Tuning a minibinder against a bacterial HicA toxin

Target, a type II toxin-antitoxin system HicA family toxin: MPWCESSPVARGKLRVLSGQEVCLILERHGFRRLRQRGSHIVMQGVSPAGKTTTVPVPNHKELRTGTLLSIIRQSGVPRSEFEERPRRVEYRGEVPLRR

Starting binder, 94 residues: MNFSDEEQEILYEIYKELIEENFGVSAEELMQLIFQYFAGEISEERLKRLKRIFRKAGKDPILRRAVEFLFYVMGSEEEYKEYLKEFERIANEQ

Here is the predicted structure of the unmutated complex.
């Protein structure tokens, strides 16, 4: 089935992120908070295709995976920005460093 | 409607292709139309396009599922219910 060729398994896990944390990620990629509409923060930026786009972000404490997927696709920001970093369980006996 | 993270990723890929093939817009573009409608910010031109899409999806159980999946991924459980109500209303207008 060709649909499997780009299907990451749960190991490329998206982080559990709030809407505010997502907005910060988008801001690092050139998006700006345009306005808020109810529970959504409207972010505006330029997609990789060079078009001005708006990305509504629910201002919730925990976003669903599907919500994150829609934001990634609407924004064009690399999925890796929203993924969990490698676990520190494989650290070398010292405090893990997080970036 | 409740999907595992893996199911959401798989279904997203399947439904985005179905949306593009049958509506001539990307899933992302359709989500923009939906959000703009519910935010009260949709232009008359985009509203006509959204209504056309909803009416077509309302007549086809498979396309309906694709649109409903977008409602699911776009927002909260409360918003999902609002999206469904408006979708049914618009789909039944004509």
């Amino acid at each position: 089935m060709p649909w499997c060729e780009s299907s990451p398994v749960a190991r490329g896990k998206l982080r559990v992120l709030s809407g505010q944390e997502v907005c910060l990620i988008l801001e690092r990629h050139g998006f700006r908070r345009l306005r808020q509409r109810g529970s959504h923060i409207v972010m505006q930026g330029v997609s990789p295709a060079g078009k001005t786009t708006t990305v509504p972000v629910p201002n919730h404490k925990e976003l669903r995976t599907g919500t994150l997927l829609s934001i990634i696709r609407q924004s064009g920001v690399p999925r890796s920005e929203f993924e969990e970093r490698p676990r520190r369980v494989e650290y070398r006996g010292e405090v893990p460093l997080r970036r | 409607m409740n999907f595992s993270d893996e199911e959401q990723e798989i279904l997203y890929e399947i439904y985005k292709e179905l949306i593009e093939e049958n509506f001539g817009v990307s899933a992302e573009e359709l989500m923009q139309l939906i959000f703009q409608y519910f935010a009260g910010e949709i232009s008359e031109e985009r509203l006509k396009r959204l209504k056309r899409i909803f009416r077509k999806a309302g007549k086809d159980p498979i396309l309906r599922r694709a649109v409903e999946f977008l409602f699911y991924v776009m927002g909260s459980e409360e918003e999902y219910k609002e999206y469904l109500k408006e979708f049914e209303r618009i789909a039944n207008e004509q």

The site on the target combined a helical face, running from Thr65 to Gln74, with strands bearing Arg35, Arg37, His40 and Val42. Nearby loops supplied Ser39 and Arg64. All structures and binding outcomes here came from computation, with nothing measured at the bench. Each round altered the binder and was compared with the reference, the best design up to that point.

Round 1 made p.Glu41Arg at a loop residue that formed salt bridges with target Arg35 and Arg37. Predicted binding was reduced. The arginine still lay against target Arg37, but attraction had become likely repulsion. Contacts from binder Ala39 and Tyr72 were also lost.

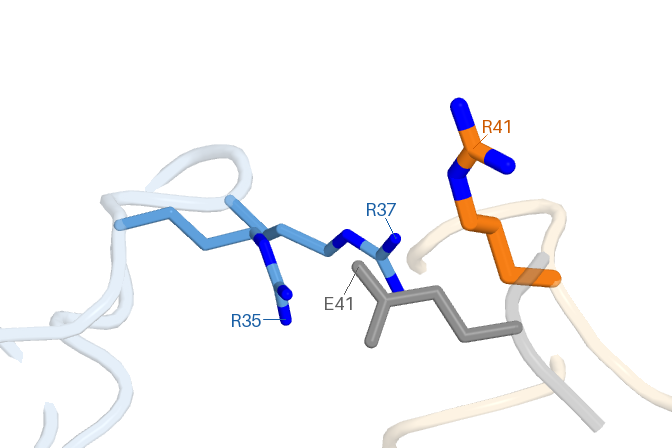
The p.Glu41Arg change beside target Arg35 and Arg37, with the old side chain gray, the new one orange and target residues blue. In every panel, a dashed line is a polar contact in that particular model; the discussion ignores those that don't recur across predictions.

In round 2, p.Val73Ala shortened a helix 4 residue that rested on target Gly66 and hydrogen-bonded through its backbone to target Thr67. Modelled binding fell, and the complex could not be placed reliably. Glycine has no side chain, so alanine probably left space unfilled above it.

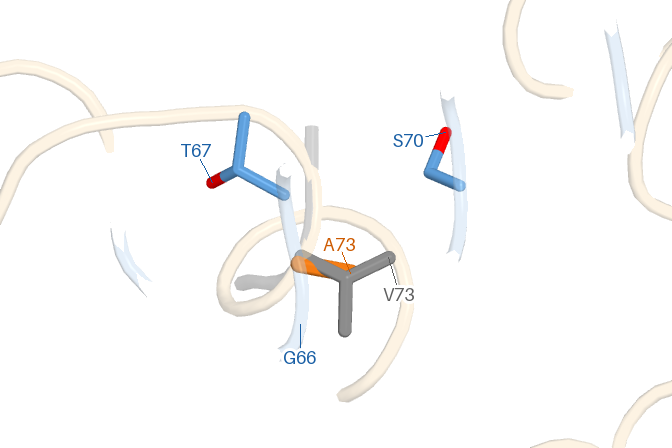
The p.Val73Ala change near target Gly66, Thr67 and Ser70.

Round 3 tried p.Ala39Arg in helix 2, where alanine touched target Arg37. This reduced predicted binding and left the pose uncertain. A long, positive side chain plausibly crowded and repelled the target's arginine.

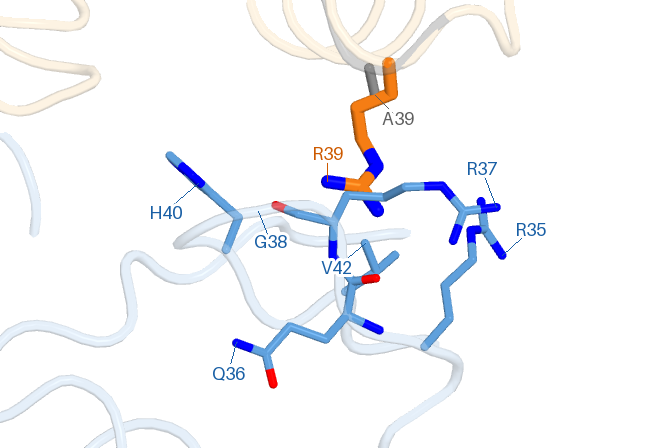
The p.Ala39Arg variant laid onto the earlier pose, near target Arg35, Arg37 and His40.

Round 4 introduced p.Glu79Arg in helix 5, replacing a hydrogen-bond partner of target Ser39. Predicted binding dropped sharply, with no dependable pose. Arginine cannot accept a hydrogen bond as a carboxylate does, which may explain the loss.

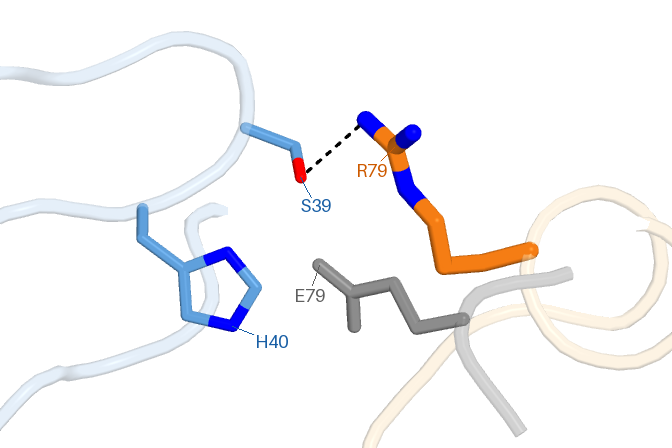
The p.Glu79Arg change near target Ser39 and His40.

Round 5 combined p.Gln32Met/p.Glu79Tyr. Binder Gln32 hydrogen-bonded to target Gln74 and the backbone of target Thr54, while binder Glu79 bonded to target Ser39. Computed binding was greatly reduced, and no trustworthy arrangement emerged. Methionine lacks glutamine's amide and tyrosine lacks glutamate's charge, so either could have been responsible.

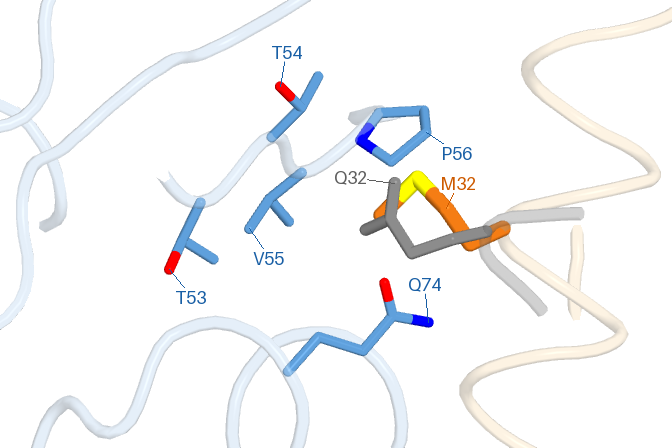
The p.Gln32Met change near target Thr54, Pro56 and Gln74.

In round 6, p.Glu77Asp shortened a helix 5 side chain that only grazed target Arg64. Predicted binding improved. Aspartate formed a salt bridge with that arginine, apparently because the shorter arm positioned the same charge better. This design became the reference.

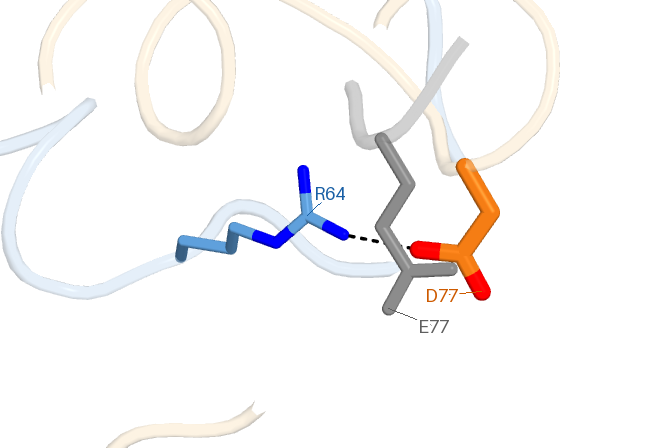
The p.Glu77Asp change beside target Arg64.

Round 7 paired p.Gln8Tyr/p.Glu28Ser. Binder Gln8 hydrogen-bonded to the backbone of target Thr65 and Gly66, and binder Glu28 lay against target Arg73 and Gln74, forming a salt bridge with the arginine. A large reduction in predicted binding followed, and the pose was unresolved. A bulky ring in place of the amide, the missing charge, or both may have done the damage.

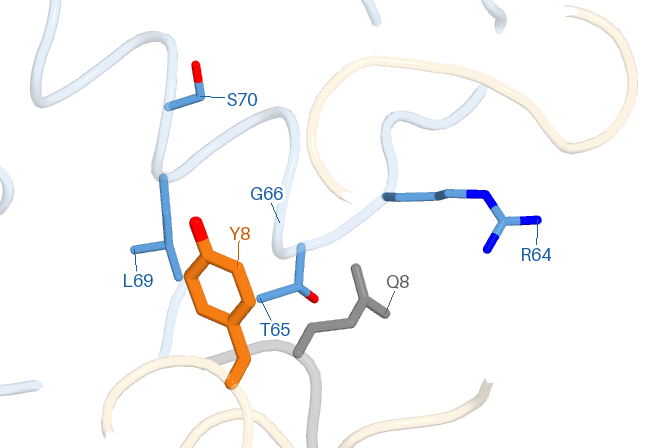
The p.Gln8Tyr change near target Thr65, Gly66 and Leu69.

Round 8 made p.Asp5Glu in helix 1, where aspartate touched and hydrogen-bonded to target Thr65. Binding was predicted to weaken. Glutamate still touched the threonine but bonded to the backbone of target Leu14 instead, suggesting that its extra length carried it past the better partner.

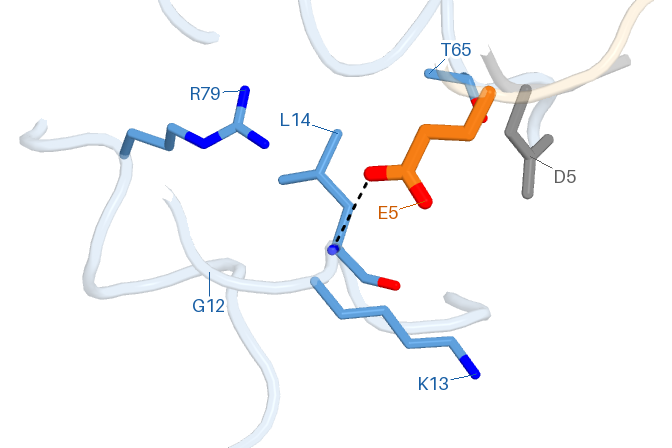
The p.Asp5Glu change near target Leu14 and Thr65.

Round 9 tested p.Phe35Lys/p.Glu41Met. Binder Phe35 sat against target Arg37, His40, Val42 and Pro56, and binder Glu41 paired with target Arg35 and Arg37. Modelled binding was much reduced, with no credible placement. Losing the ring, removing the acid and adding positive charge near arginines could all have contributed.

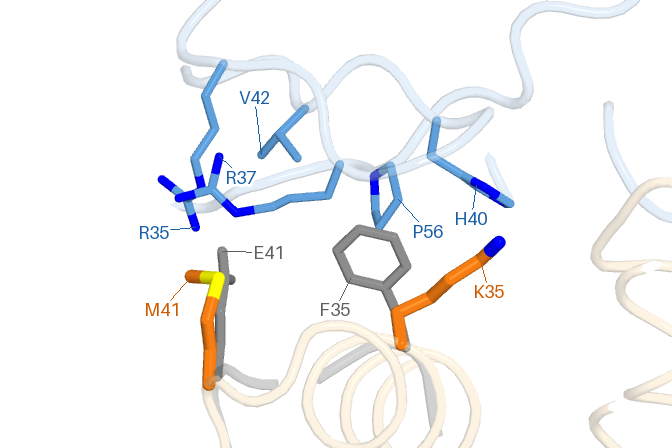
The p.Phe35Lys/p.Glu41Met variant laid onto the earlier pose, near target Arg35, Arg37, His40, Val42 and Pro56.

In round 10, p.Tyr12Phe removed the hydroxyl from a helix 1 ring that lay across target Leu69, Ser70 and Arg73. Predicted binding fell steeply. Phenylalanine retained only the Arg73 contact, and binder Gln8, Glu9 and Lys16 also lost contacts, although binder Met31 and Val73 gained some. The hydroxyl may have helped seat the helix, but it had shown no hydrogen bond to the target, so the cause remained uncertain.

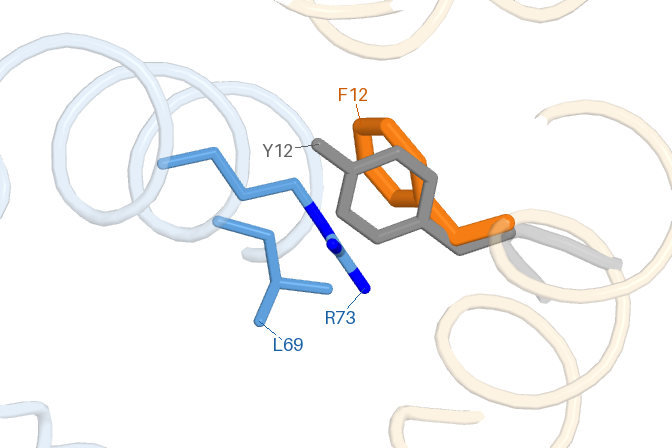
The p.Tyr12Phe change near target Leu69 and Arg73, with the old binder laid onto the new pose.

Round 11 made p.Glu41Gln, replacing the acid that paired with target Arg35 and Arg37 by an amide of similar size. The reduction in predicted binding was large. Glutamine still touched target Arg37 but formed no salt bridges, and binder Glu9 and Lys16 lost contacts too. Negative charge therefore seemed important here, though the contacts did not explain why glutamine fared worse than arginine had.

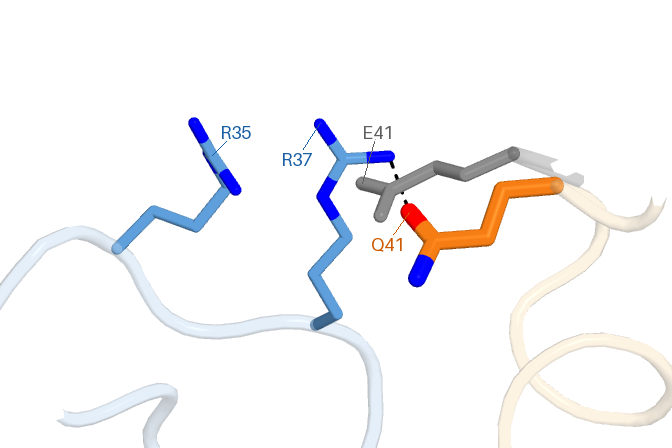
The p.Glu41Gln change beside target Arg35 and Arg37.

Round 12 combined p.Gln8Ile/p.Glu13Ile in helix 1. Binder Gln8 bonded to the backbone of target Thr65 and Gly66, whereas binder Glu13 just brushed target Arg73. Computed binding declined greatly, and the binder's position was uncertain. Isoleucine cannot replace glutamine's hydrogen bonds, a plausible cause, but neither change was tested alone.

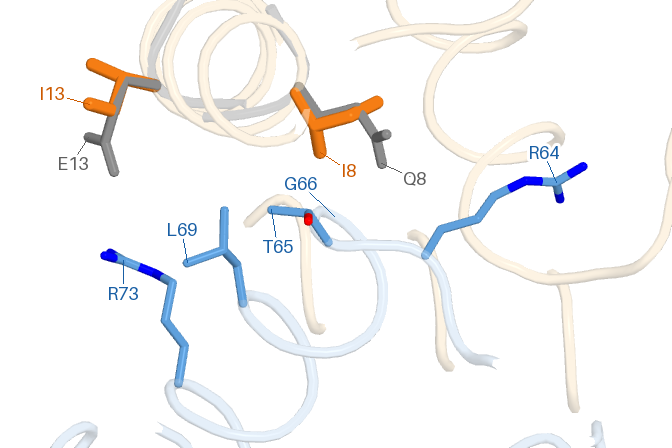
The p.Gln8Ile/p.Glu13Ile variant laid onto the earlier pose, near target Thr65, Gly66 and Arg73.

Round 13 brought p.Phe35His/p.Glu79Asp, altering the ring that covered target Arg37, His40, Val42 and Pro56 and the acid bonded to target Ser39. Predicted binding was strongly reduced, without a reliable pose. Histidine is smaller and more polar than phenylalanine, and aspartate might have fallen short of the serine. Their effects could not be separated.

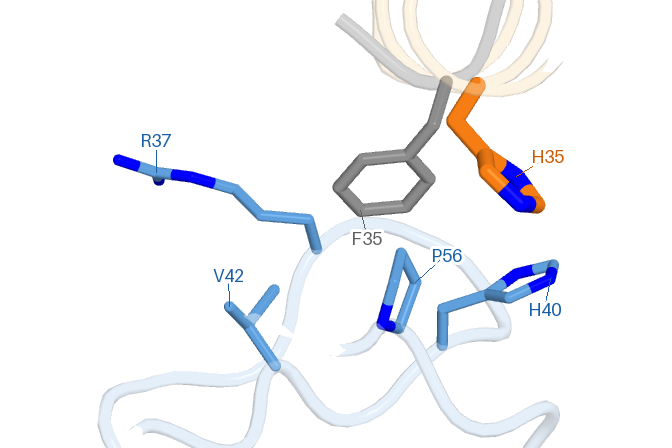
The p.Phe35His change near target Arg37, His40, Val42 and Pro56.

In round 14, p.Glu20Lys/p.Asp60Ser changed a helix 1 residue and a loop residue, neither in steady contact with the target. Predicted binding improved. The new residues also made no lasting contact, and binder Glu9 lost its touch on target Thr65, so the interface did not explain the gain. Both changes joined p.Glu77Asp in the reference.

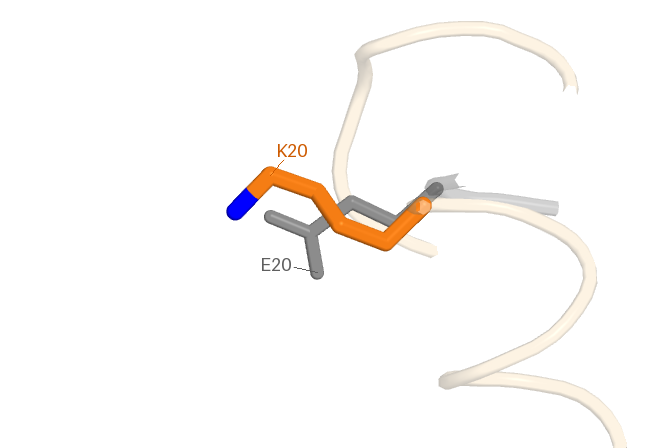
The p.Glu20Lys change, with no target residue close enough to be drawn.

Round 15 tried p.Val73Phe, enlarging the residue that rested on target Gly66 and bonded through its backbone to target Thr67. Modelled binding was far weaker. Both contacts persisted, but binder Tyr12 no longer touched target Ser70. The ring was perhaps too bulky to let the neighbouring surfaces settle.

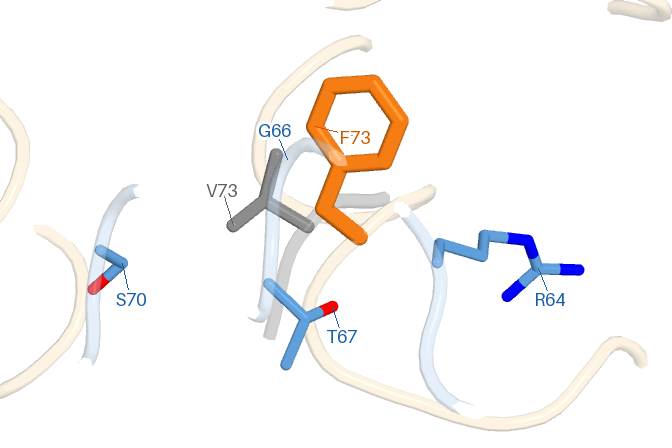
The p.Val73Phe change near target Gly66, Thr67 and Ser70.

Round 16 made p.Met74Thr/p.Asp77Glu. Binder Met74 hydrogen-bonded through its backbone to target His40, and binder Asp77 paired with target Arg64. Predicted binding was greatly reduced. Threonine only skimmed target His40, Pro58, His60 and Thr67, and glutamate lost the salt bridge. Binder Phe35 and Ala39 also lost contact with target Arg37, and binder Glu9 with target Arg11. Undoing round 6 probably contributed, while threonine's share remained unknown.

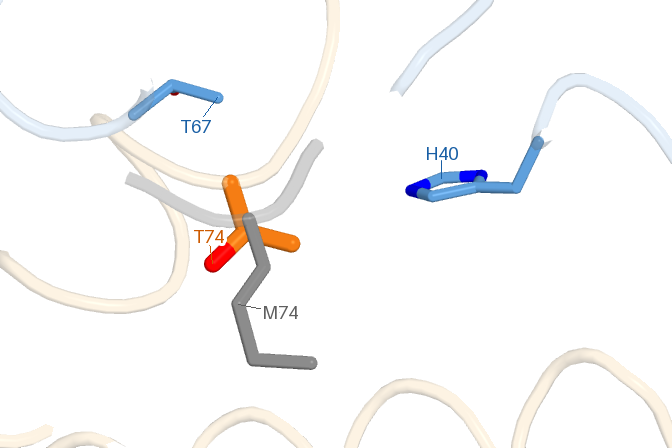
The p.Met74Thr change near target His40 and Thr67.

Round 17 introduced p.Val73Ile, adding a carbon to the residue that met target Gly66 and Thr67. Predicted binding improved, and the change was kept. Isoleucine preserved the packing and the backbone hydrogen bond. Given the results with alanine and phenylalanine, it probably filled the space more fully without crowding it.

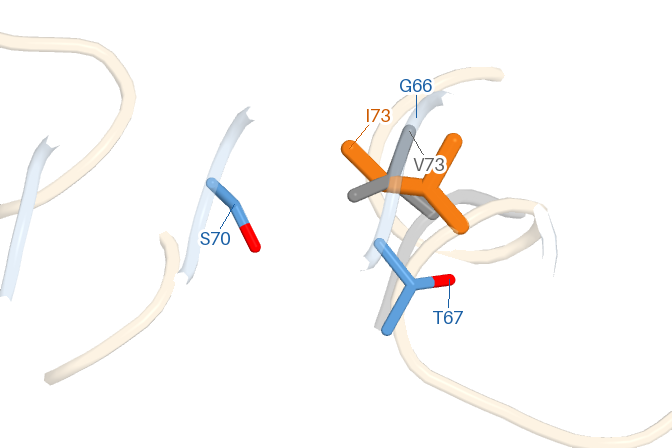
The p.Val73Ile change near target Gly66, Thr67 and Ser70.

The best design overall carried p.Glu20Lys/p.Asp60Ser/p.Val73Ile/p.Glu77Asp. Its predicted binding was much improved over the start, and its interface was modelled with confidence.

Final binder: MNFSDEEQEILYEIYKELIKENFGVSAEELMQLIFQYFAGEISEERLKRLKRIFRKAGKSPILRRAVEFLFYIMGSDEEYKEYLKEFERIANEQ

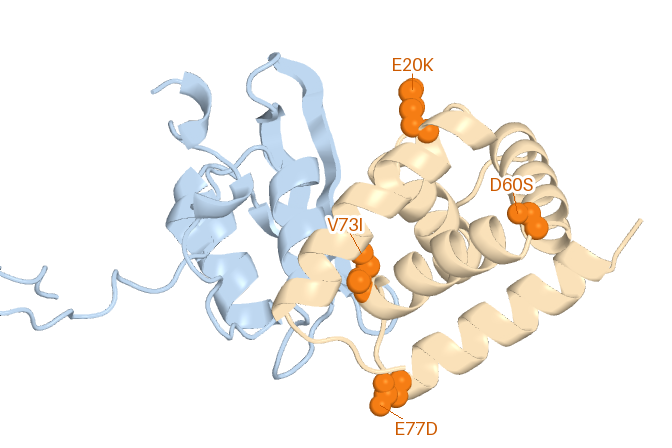
The whole final complex, with the target pale blue, the binder pale orange and side chains that differ from the start as orange spheres.

For this target, the predictions favored well-placed acids on the binder: Glu41 facing target Arg35 and Arg37, Asp77 at target Arg64, Glu79 at target Ser39 and Asp5 at target Thr65. Length mattered as well as charge, with aspartate preferred to glutamate at positions 5 and 77. They also favored a medium, branched hydrophobic residue at binder position 73, best isoleucine, and tyrosine at position 12 across the target's helix.

Binder Phe35, Gln8, Gln32 and Glu28 appeared worth keeping for their packing and polar contacts, though they were only changed in pairs, as were the beneficial Lys20 and Ser60. The predictions argued against arginine at binder positions 39, 41 and 79, neutralizing Glu41, removing the Tyr12 hydroxyl, and placing either a very small or an aromatic side chain over target Gly66.